# Reading a nanobody interface on a GNAT acetyltransferase

The target is a GNAT-family acetyltransferase from Corynebacterium.

Target sequence: MLETLWPPSTLQIRAGGLRIVAITDEHLPHVCTITFADIYGDTIPDHAFTWLFTSTPVAAAQFRWSNRANMSSKKWSLDLAAFNEHTGEFIGAIDLRATNFATTRCISTGSWVLHKHQGRGYGTTIRRAICEYGLVTLGATVMQTVWIAGNHASAAVSAKVGYRVVESVTAPAGPNGTPLPAVLAELRRDDYTPNPDVVITGHTPSLHEFLTGERPGPAPSE

Starting nanobody, numbered sequentially rather than by an antibody scheme: EVQLVESGGRLVRTGGSLRLSCAASGLIFSNSDMSWFRQAPGKEREVVADIDGGGGNTWHADFVKGRFTISRDNAKNTVYLQMNSLKPEDTAVYYCAKIWSTIVISAFHWGQGTQVTVSS

Co-folded model of the target and the binder:
């Protein structure tokens, strides 16, 4: 029933011992009760996400419901959660965003991993998995991401995944939203080798049309 | 490379009107959320208005209370700010910005700015 009302509910992306699913109400406690310590531990870096200092659990839930409620093929935010496939433990959150995807073929992404799970390759595994979904399954020509210049962990993950820095930008960071130097980076489909270790299920024709605005063609033989 | 070039700033009298333009290049304009900011001397840069690339949704700050209107012309890759009923406190450098956002970060590419001065 939910799958006929909201097609993303059937999506599962599995890679490297992780299972990545679209956020529904059962997942909200994992993503809406996060404190800055859950991501950064005892030390707040200069590049810390500003929303961690201003968001309440109720506001975070309303944000997630708004993203889900306002999705259309013209503009969408697909909010995902990653779990350890074996233990069921919550690992982190991801979003994929697109505006006018039928024309632009461009997907922007952001992600975070819980502090207690950092340093184990999960950030790279997540980014590789969502790049496979975006570039191969959805047919994006480019995946984009941004990080604050001092966020060396994000820079390292992006380099391992194959992103290339293309532009200097600015972004607010820390508890006061101080504007800091940031970089915009891209991974282009032409530079990407499909990864057969990423297993995607539940990408239905309805989901494809919901996100891309077009009926899917014949599935490629794999 | 993204380039944003603002124009149209000048000296105007209180009660006057002015239209600012922002010409954009090096980006896919129709999918770009755009904004106008302003910065008065000695003050922090503040958001004036936002416009959505795909949906035509707009937002305006309370301090411009129906006096300013953001719009865009995707055929010309241009964002506009129509400013009516100008007041001396509207004196500022006005900046166009391209917005990039995810659940974790909002980022901005800035134009160089255009000076608006409102005299009594």
């Amino acid at each position: 029933m939910l799958e006929t009302l909201w097609p993303p509910s059937t999506l599962q992306i599995r890679a490297g011992g992780l299972r990545i699913v679209a956020i529904t109400d059962e997942h909200l406690p994992h993503v809406c009760t996060i404190t800055f310590a859950d991501i950064y531990g005892d030390t707040i870096p200069d590049h810390a996400f500003t929303w961690l200092f201003t968001s309440t659990p109720v506001a975070a839930a309303q944000f997630r419901w708004s993203n889900r409620a306002n999705m259309s093929s013209k503009k969408w935010s697909l909010d995902l959660a990653a779990f350890n496939e074996h233990t069921g433990e919550f690992i982190g959150a991801i979003d994929l965003r697109a505006t006018n995807f039928a024309t632009t073929r461009c997907i922007s992404t952001g992600s975070w991993v819980l502090h207690k799970h950092q340093g184990r390759g999960y950030g790279t595994t997540i980014r590789r998995a969502i790049c496979e979904y975006g570039l191969v399954t959805l047919g994006a020509t480019v995946m984009q991401t941004v990080w604050i210049a001092g966020n060396h962990a994000s820079a390292a993950v992006s380099a391992k995944v194959g992103y290339r820095v293309v532009e200097s930008v600015t972004a607010p960071a820390g508890p006061n939203g101080t504007p800091l130097p940031a970089v915009l980076a891209e991974l282009r489909r032409d530079d990407y080798t499909p990864n057969p270790d990423v297993v995607i299920t539940g990408h239905t024709p309805s989901l494809h049309e919901f996100l891309t605005g077009e009926r899917p063609g014949p599935a490629p033989s794999e | 490379e993204v380039q944003l070039v603002e124009s149209g700033g000048r000296l105007v009298r209180t009660g006057g009107s002015l239209r600012l333009s922002c010409a954009a290049s090096g980006l896919i304009f129709s999918n770009s959320d755009m904004s106008w900011f302003r910065q008065a001397p000695g003050k922090e840069r503040e958001v004036v208005a936002d416009i959505d690339g795909g949906g035509g949704n707009t937002w305006h700050a309370d301090f411009v209370k129906g006096r300013f209107t953001i719009s865009r012309d995707n055929a010309k890759n241009t964002v506009y700010l129509q400013m009516n009923s100008l007041k001396p406190e509207d004196t500022a450098v006005y900046y166009c910005a391209k917005i990039w956002s995810t659940i974790v970060i909002s980022a901005f590419h800035w134009g160089q700015g255009t000076q608006v001065t409102v005299s009594s």

Every structure and every change in binding described here is a prediction, and none has been measured.

## Position 100 in CDR3

Is binding lost when the binder's Trp100 is changed to Leu? The starting design has no reliably modelled position on the target, so the tryptophan has no partners to name. Yes, predicted binding declines, and the starting design remains the incumbent, the best design so far. The leucine variant cannot be placed reliably either, so contacts offer no explanation.

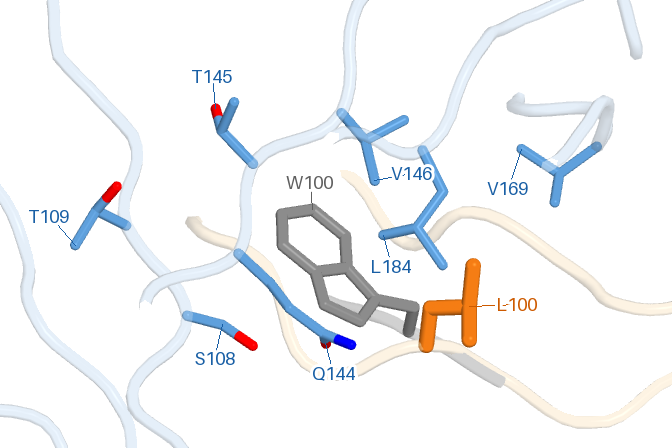
Trp100 to Leu, with the old side chain in gray, the new one in orange, and target residues including Ser108, Gln144, Val146 and Leu184 in blue. Only one of the repeated predictions is pictured each time, with dashes for its possible hydrogen bonds; the text follows the consensus of the predictions, so the two can differ.

Does Trp100 to Thr, which puts a small polar side chain at the same unplaced position, enhance affinity over the incumbent? No, predicted affinity is diminished, and Trp100 stays. The large aromatic ring may offer something that leucine and threonine lack, but without a trustworthy complex that is only a guess.

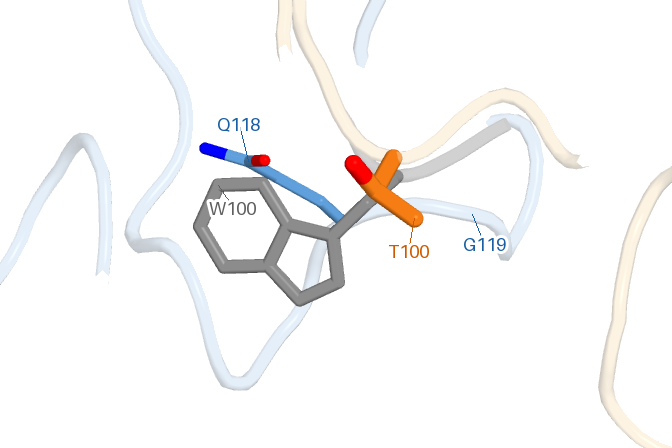
Trp100 to Thr near the target's Gln118 and Gly119, with the earlier binder superimposed on the variant's pose.

## Along CDR2

Does Gly54 to Thr make the nanobody a weaker binder? This CDR2 glycine also has no assignable partners. No, the variant is predicted to be a far stronger binder, and it becomes the incumbent. The model now settles on a definite complex, in which Thr54 rests against the target's Lys74 and Lys75. Threonine probably helps by offering a small surface to the long lysine side chains, and it may also restrain a loop that glycine leaves flexible.

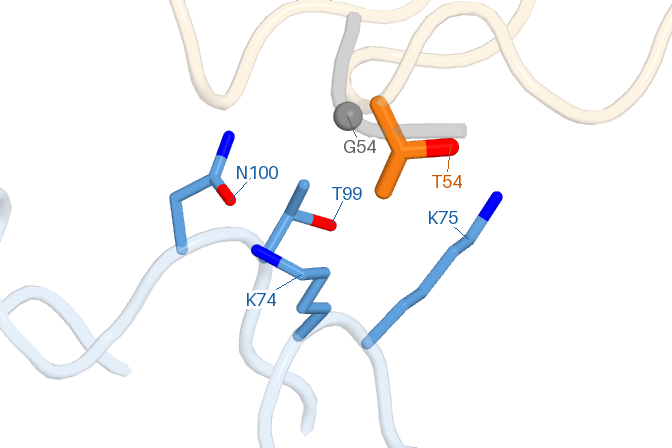
Gly54 to Thr beside the target's Lys74, Lys75, Thr99 and Asn100.

Is binding lost with Gly56 to Asp, at a CDR2 position that makes no lasting contact with the target? No, the prediction is a gain, and the replacement is carried forward with Thr54. Asp56 forms a salt bridge with the target's Lys74. In CDR3, the binder's Thr102 loses its contact with the target's Ser108, but the new pairing of opposite charges seems to outweigh that.

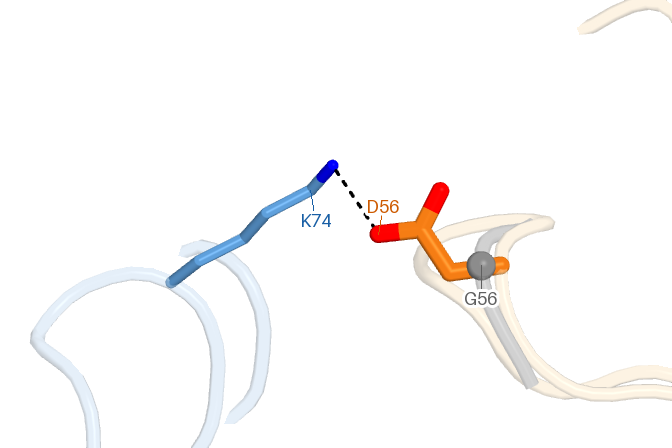
Gly56 to Asp beside the target's Lys74.

The binder's Asp52, also in CDR2, forms a salt bridge with the target's Lys75. Does the Asp52 to Tyr variant show enhanced affinity over the incumbent? No, its computed affinity is greatly diminished, and the complex is no longer well defined. Tyrosine removes the negative charge and adds a bulky ring, and this trial alone cannot say which matters more.

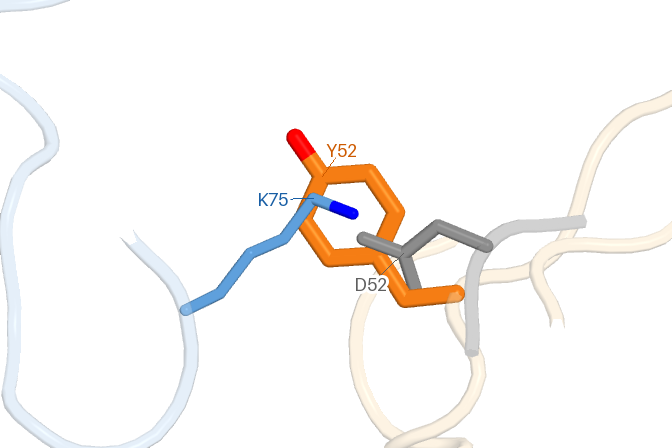
Asp52 to Tyr beside the target's Lys75.

## Where CDR2 and CDR3 meet the target

In the incumbent, Trp100 of CDR3 lies against Val146, Val169 and Leu184 on the target's strands. Does Trp100 to Lys weaken the binder? Yes, it is predicted to be far weaker, with no dependable pose. Those target side chains are all nonpolar, so a likely cause is the cost of bringing a positive charge onto a surface that cannot compensate for the water it sheds.

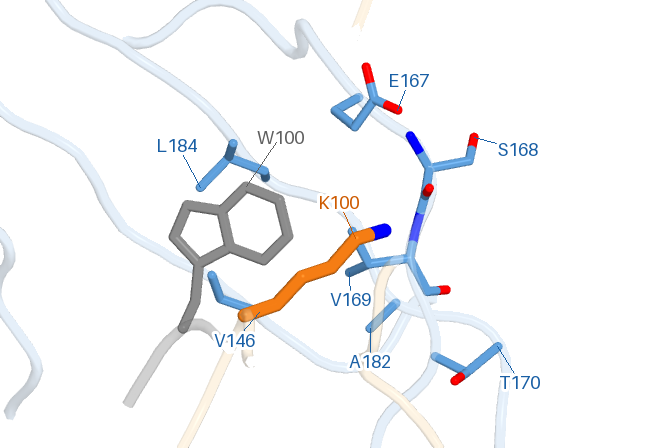
Trp100 to Lys superimposed on the incumbent's pose, near target residues including Val146, Glu167, Val169 and Leu184.

Gly53 in CDR2 only grazes the target's Thr99 and Asn100. Is binding lost with Gly53 to Leu? Yes, modelled binding declines steeply, and the nanobody's placement becomes uncertain. A light contact need not mean there is space to fill. The loop may pass too close to the target to fit a side chain, or it may need a backbone shape that glycine adopts most easily.

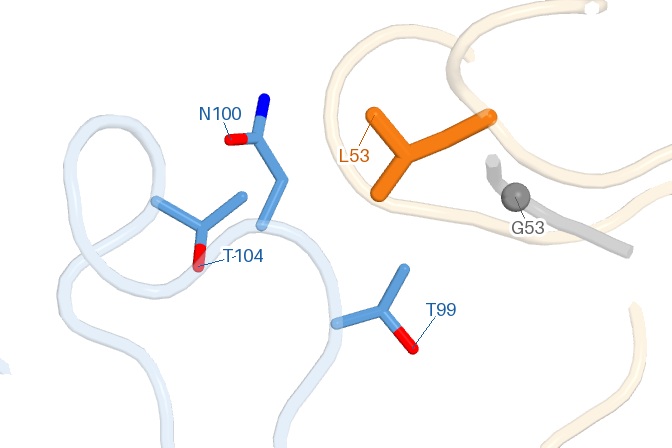
Gly53 to Leu near the target's Thr99, Asn100 and Thr104.

Does Trp100 to Val enhance affinity, with a much smaller side chain facing the target's Val146, Val169 and Leu184? No, predicted affinity is comparable, and the incumbent keeps its tryptophan. Val100 still touches Val146 and Leu184, though not Val169. Elsewhere, the binder's Lys98 gains a salt bridge with the target's Glu167, while its Ile103 and Ala107 reach the target's Gly110 and Val146, respectively.

These additions may make up for the missing ring. Being nonpolar is not a full explanation, since leucine fared worse here, although that trial used the starting design, before CDR2 was changed.

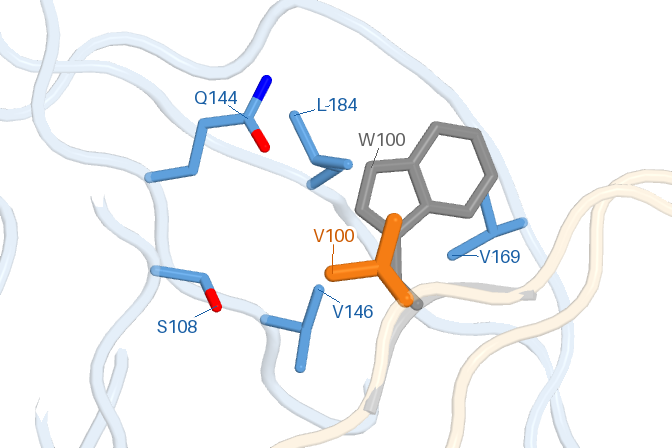
Trp100 to Val among the target's Ser108, Gln144, Val146, Val169 and Leu184.

Does Asp52 to Ser, which puts a small neutral residue in place of the partner of the target's Lys75, make a weaker binder? Yes, a far weaker one is predicted, and no clear binding mode emerges. Serine adds no bulk, yet it fares badly just as tyrosine does. Taken together, the two replacements point to the lost negative charge as the likely cause.

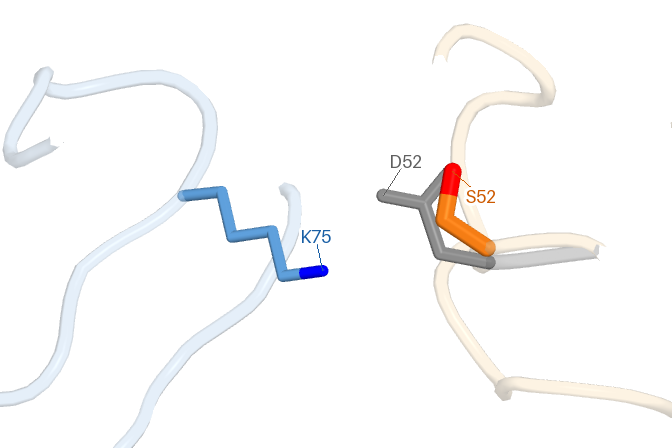
Asp52 to Ser superimposed on the incumbent's pose, beside the target's Lys75.

Is binding lost with Gly53 to Asp, which adds an acid to CDR2 where the glycine brushes the target's Thr99 and Asn100? Yes, predicted binding falls sharply, and the model cannot place the variant with confidence. Both a nonpolar and a charged side chain are costly here, which suggests that the position needs the small size or backbone freedom of glycine.

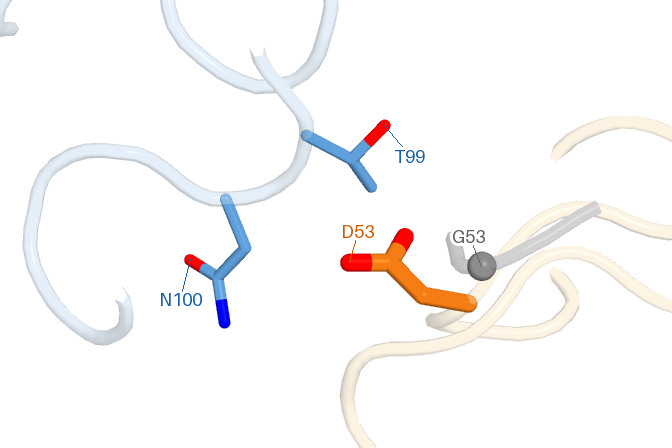
Gly53 to Asp near the target's Thr99 and Asn100.

## CDR3 along the target's strands

The binder's Thr102 sits against Thr109 and Gly110 on a target strand. Does the Thr102 to Gly variant bind more tightly than the incumbent? No, its expected affinity is much diminished. Gly102 makes only glancing contact with the target's Arg97. The binder's Ile103 loses its backbone hydrogen bond to the target's Trp51 and its contact with Ala93, and the binder's Trp100 leaves the target's Val169.

There are gains too, as Lys98 pairs with the target's Glu167 and Trp100 both touches and hydrogen-bonds to the target's Ser108, but they evidently do not compensate. Threonine may hold this stretch of CDR3 in a shape that its neighbours depend on.

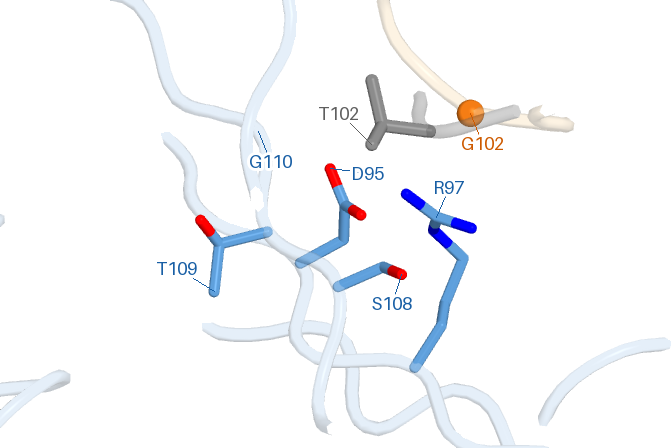
Thr102 to Gly among the target's Asp95, Arg97, Ser108, Thr109 and Gly110.

Next door, the binder's Ile103 nestles against the target's Phe63, Ala93, Ile94 and Asp95, with backbone hydrogen bonds to Trp51 and Asp95. Does Ile103 to Leu weaken the binder? No, predicted binding is essentially unchanged, and Ile103 stays. Leucine keeps the hydrogen bonds and the contacts with Ile94 and Asp95, while trading Phe63 and Ala93 for the target's Trp112. The site seems to accept either shape of a nonpolar side chain this size.

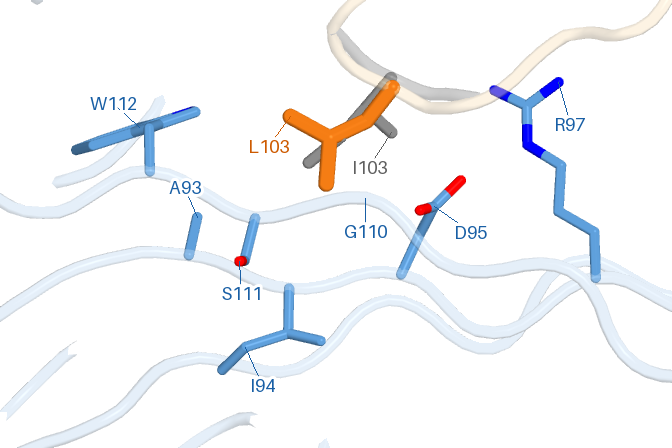
Ile103 to Leu among target residues including Ala93, Ile94, Asp95 and Trp112.

Is binding lost with Thr102 to Leu, which enlarges the residue lying on the target's Thr109 and Gly110? Yes, computed binding declines. Leu102 touches the target's Asp95, Arg97, Ser108 and Thr109, and the binder's Ser101 gains a backbone hydrogen bond to Arg97. However, Ile103 comes away from the target's Ala93 and Ile94, and the binder's Val104 from the target's Trp112. As with glycine, the cost appears to fall on neighbouring residues, so broader contact at one position can be a poor bargain for the loop.

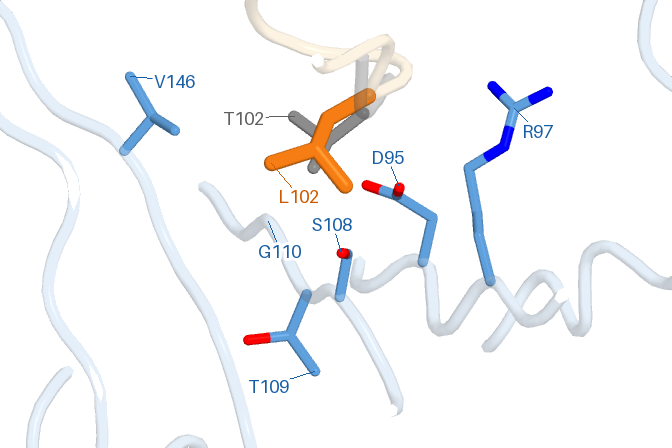
Thr102 to Leu among target residues including Asp95, Arg97, Ser108 and Thr109.

Farther along CDR3, Phe108 leans on the target's Pro172 and shares a backbone-to-backbone hydrogen bond with the target's Thr170. Does Phe108 to Arg make a weaker binder? Yes, it is predicted to be far weaker, and its pose is unresolved. Arginine could in principle make the same backbone bond, so the side chain is the likely issue. Aromatic rings sit well against proline, and that fit may keep the two backbones aligned.

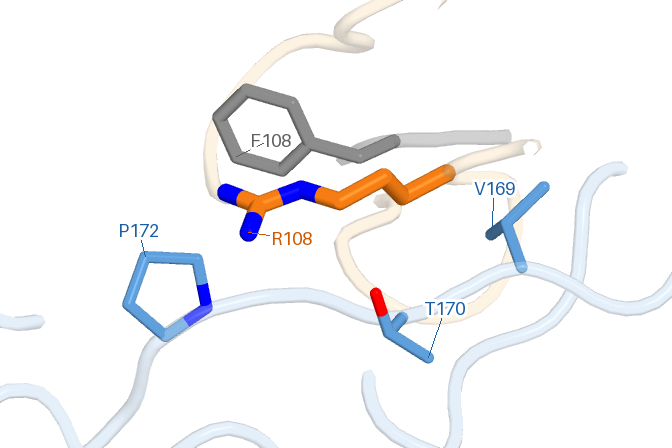
Phe108 to Arg superimposed on the incumbent's pose, near the target's Val169, Thr170 and Pro172.

## Around the target's Lys74 and Lys75

Does Thr54 to Met, which lengthens the CDR2 side chain resting on these lysines, weaken the binder? Yes, modelled binding is weaker, and Thr54 stays. Met54 contacts the target's Asn100 instead of the lysines, and Ser30 in CDR1 loses its backbone hydrogen bond to that asparagine. The binder's Ala107 and His109 gain contacts with the target's Val146 and Glu167, respectively, without making up the difference. Compact threonine seems to supply the contact that glycine cannot, without methionine's disturbance of the surroundings.

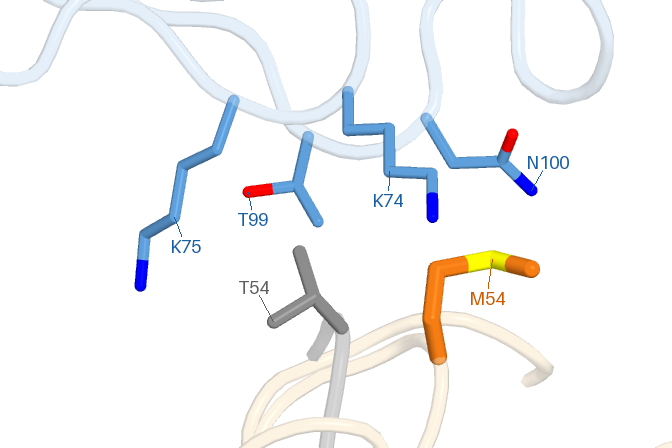
Thr54 to Met beside the target's Lys74, Lys75, Thr99 and Asn100.

Asn57 in CDR2 has no consistent partner on the target. Is binding lost with Asn57 to Asp? No, it is predicted to be preserved at about the same level, and the incumbent stands. Asp57 forms a salt bridge with the target's Lys75. That lysine is already paired with the binder's Asp52, which may be why another acid adds little, whereas Asp56 engages a different lysine.

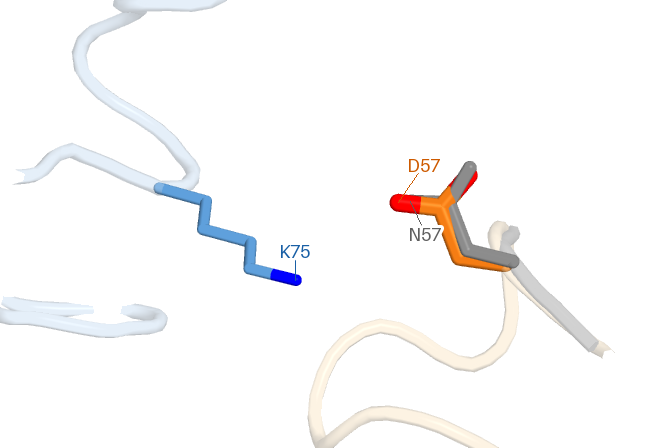
Asn57 to Asp beside the target's Lys75.

## Position 106 in CDR3

The binder's Ser106 just skims the target's Thr170, Ala171 and Pro172. Does the Ser106 to Ile variant show enhanced affinity over the incumbent? Yes, predicted affinity is greatly enhanced, and the replacement is kept. Ile106 touches the same residues just as lightly, so its own contacts do not explain the result.

The differences lie elsewhere. Lys98 gains a salt bridge with the target's Glu167, Trp100 gains a hydrogen bond to the target's Ser108, and Asn31 in CDR1 shifts from the target's Thr99 to Cys106. Meanwhile, the binder's Trp100 and Ile105 lose contact with the target's Val169 and Trp147, respectively. The same salt bridge and hydrogen bond appear with Thr102 to Gly, so they are no guarantee of improvement. One possibility is that isoleucine, which branches close to the backbone, steadies CDR3 in a favorable shape.

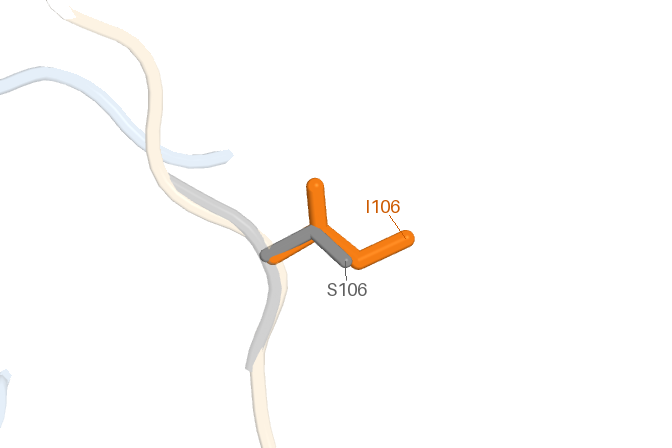
Ser106 to Ile, with no target residue near enough to be drawn.

## What this target wants from a binder

The best design in the series combines Gly54 to Thr, Gly56 to Asp and Ser106 to Ile. It is predicted to bind far better than the starting design, with a confidently modelled interface.

Final sequence: EVQLVESGGRLVRTGGSLRLSCAASGLIFSNSDMSWFRQAPGKEREVVADIDGTGDNTWHADFVKGRFTISRDNAKNTVYLQMNSLKPEDTAVYYCAKIWSTIVIIAFHWGQGTQVTVSS

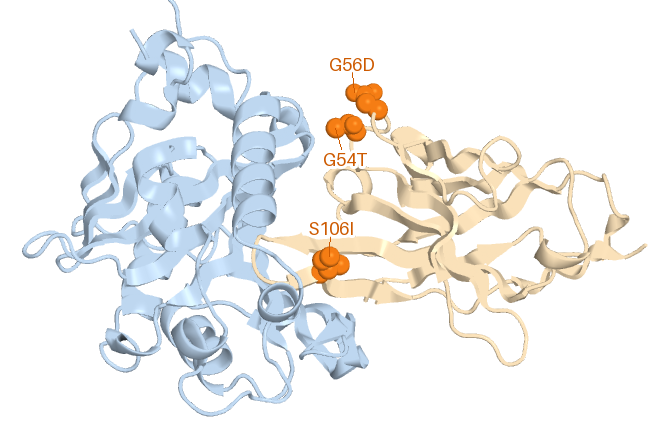
The whole final complex, with the target in pale blue, the binder in pale orange, and the side chains that differ from the start as orange spheres.

In CDR2, the predictions favor an acidic partner for each of the target's neighbouring lysines: Asp52 for Lys75 and Asp56 for Lys74. They also favor compact Thr54 against both lysines and glycine at position 53, whose backbone hydrogen-bonds to the target's Asn100 in the final model. A further acid at position 57 brings no clear benefit.

In CDR3, they favor mostly nonpolar side chains along the target's strands. Trp100 covers the target's Val146 and Leu184 and hydrogen-bonds to its Ser108 and Gln144, although valine does about as well in the one setting tried. Position 102 prefers threonine, 103 accepts isoleucine or leucine, 106 does much better with isoleucine than with serine, and 108 suits a phenylalanine against the target's Pro172. The binder's Lys98, Val104, Ile105 and His109 also contact the target, as does CDR1, but no trial isolates their contributions.

The predictions argue against removing the charge at position 52, putting leucine or aspartate at 53, lengthening 54, shrinking or enlarging 102, and placing a positive charge at 100 or 108. Throughout, they favor replacements that suit the whole loop, since a new contact can cost a neighbour its hold on the target.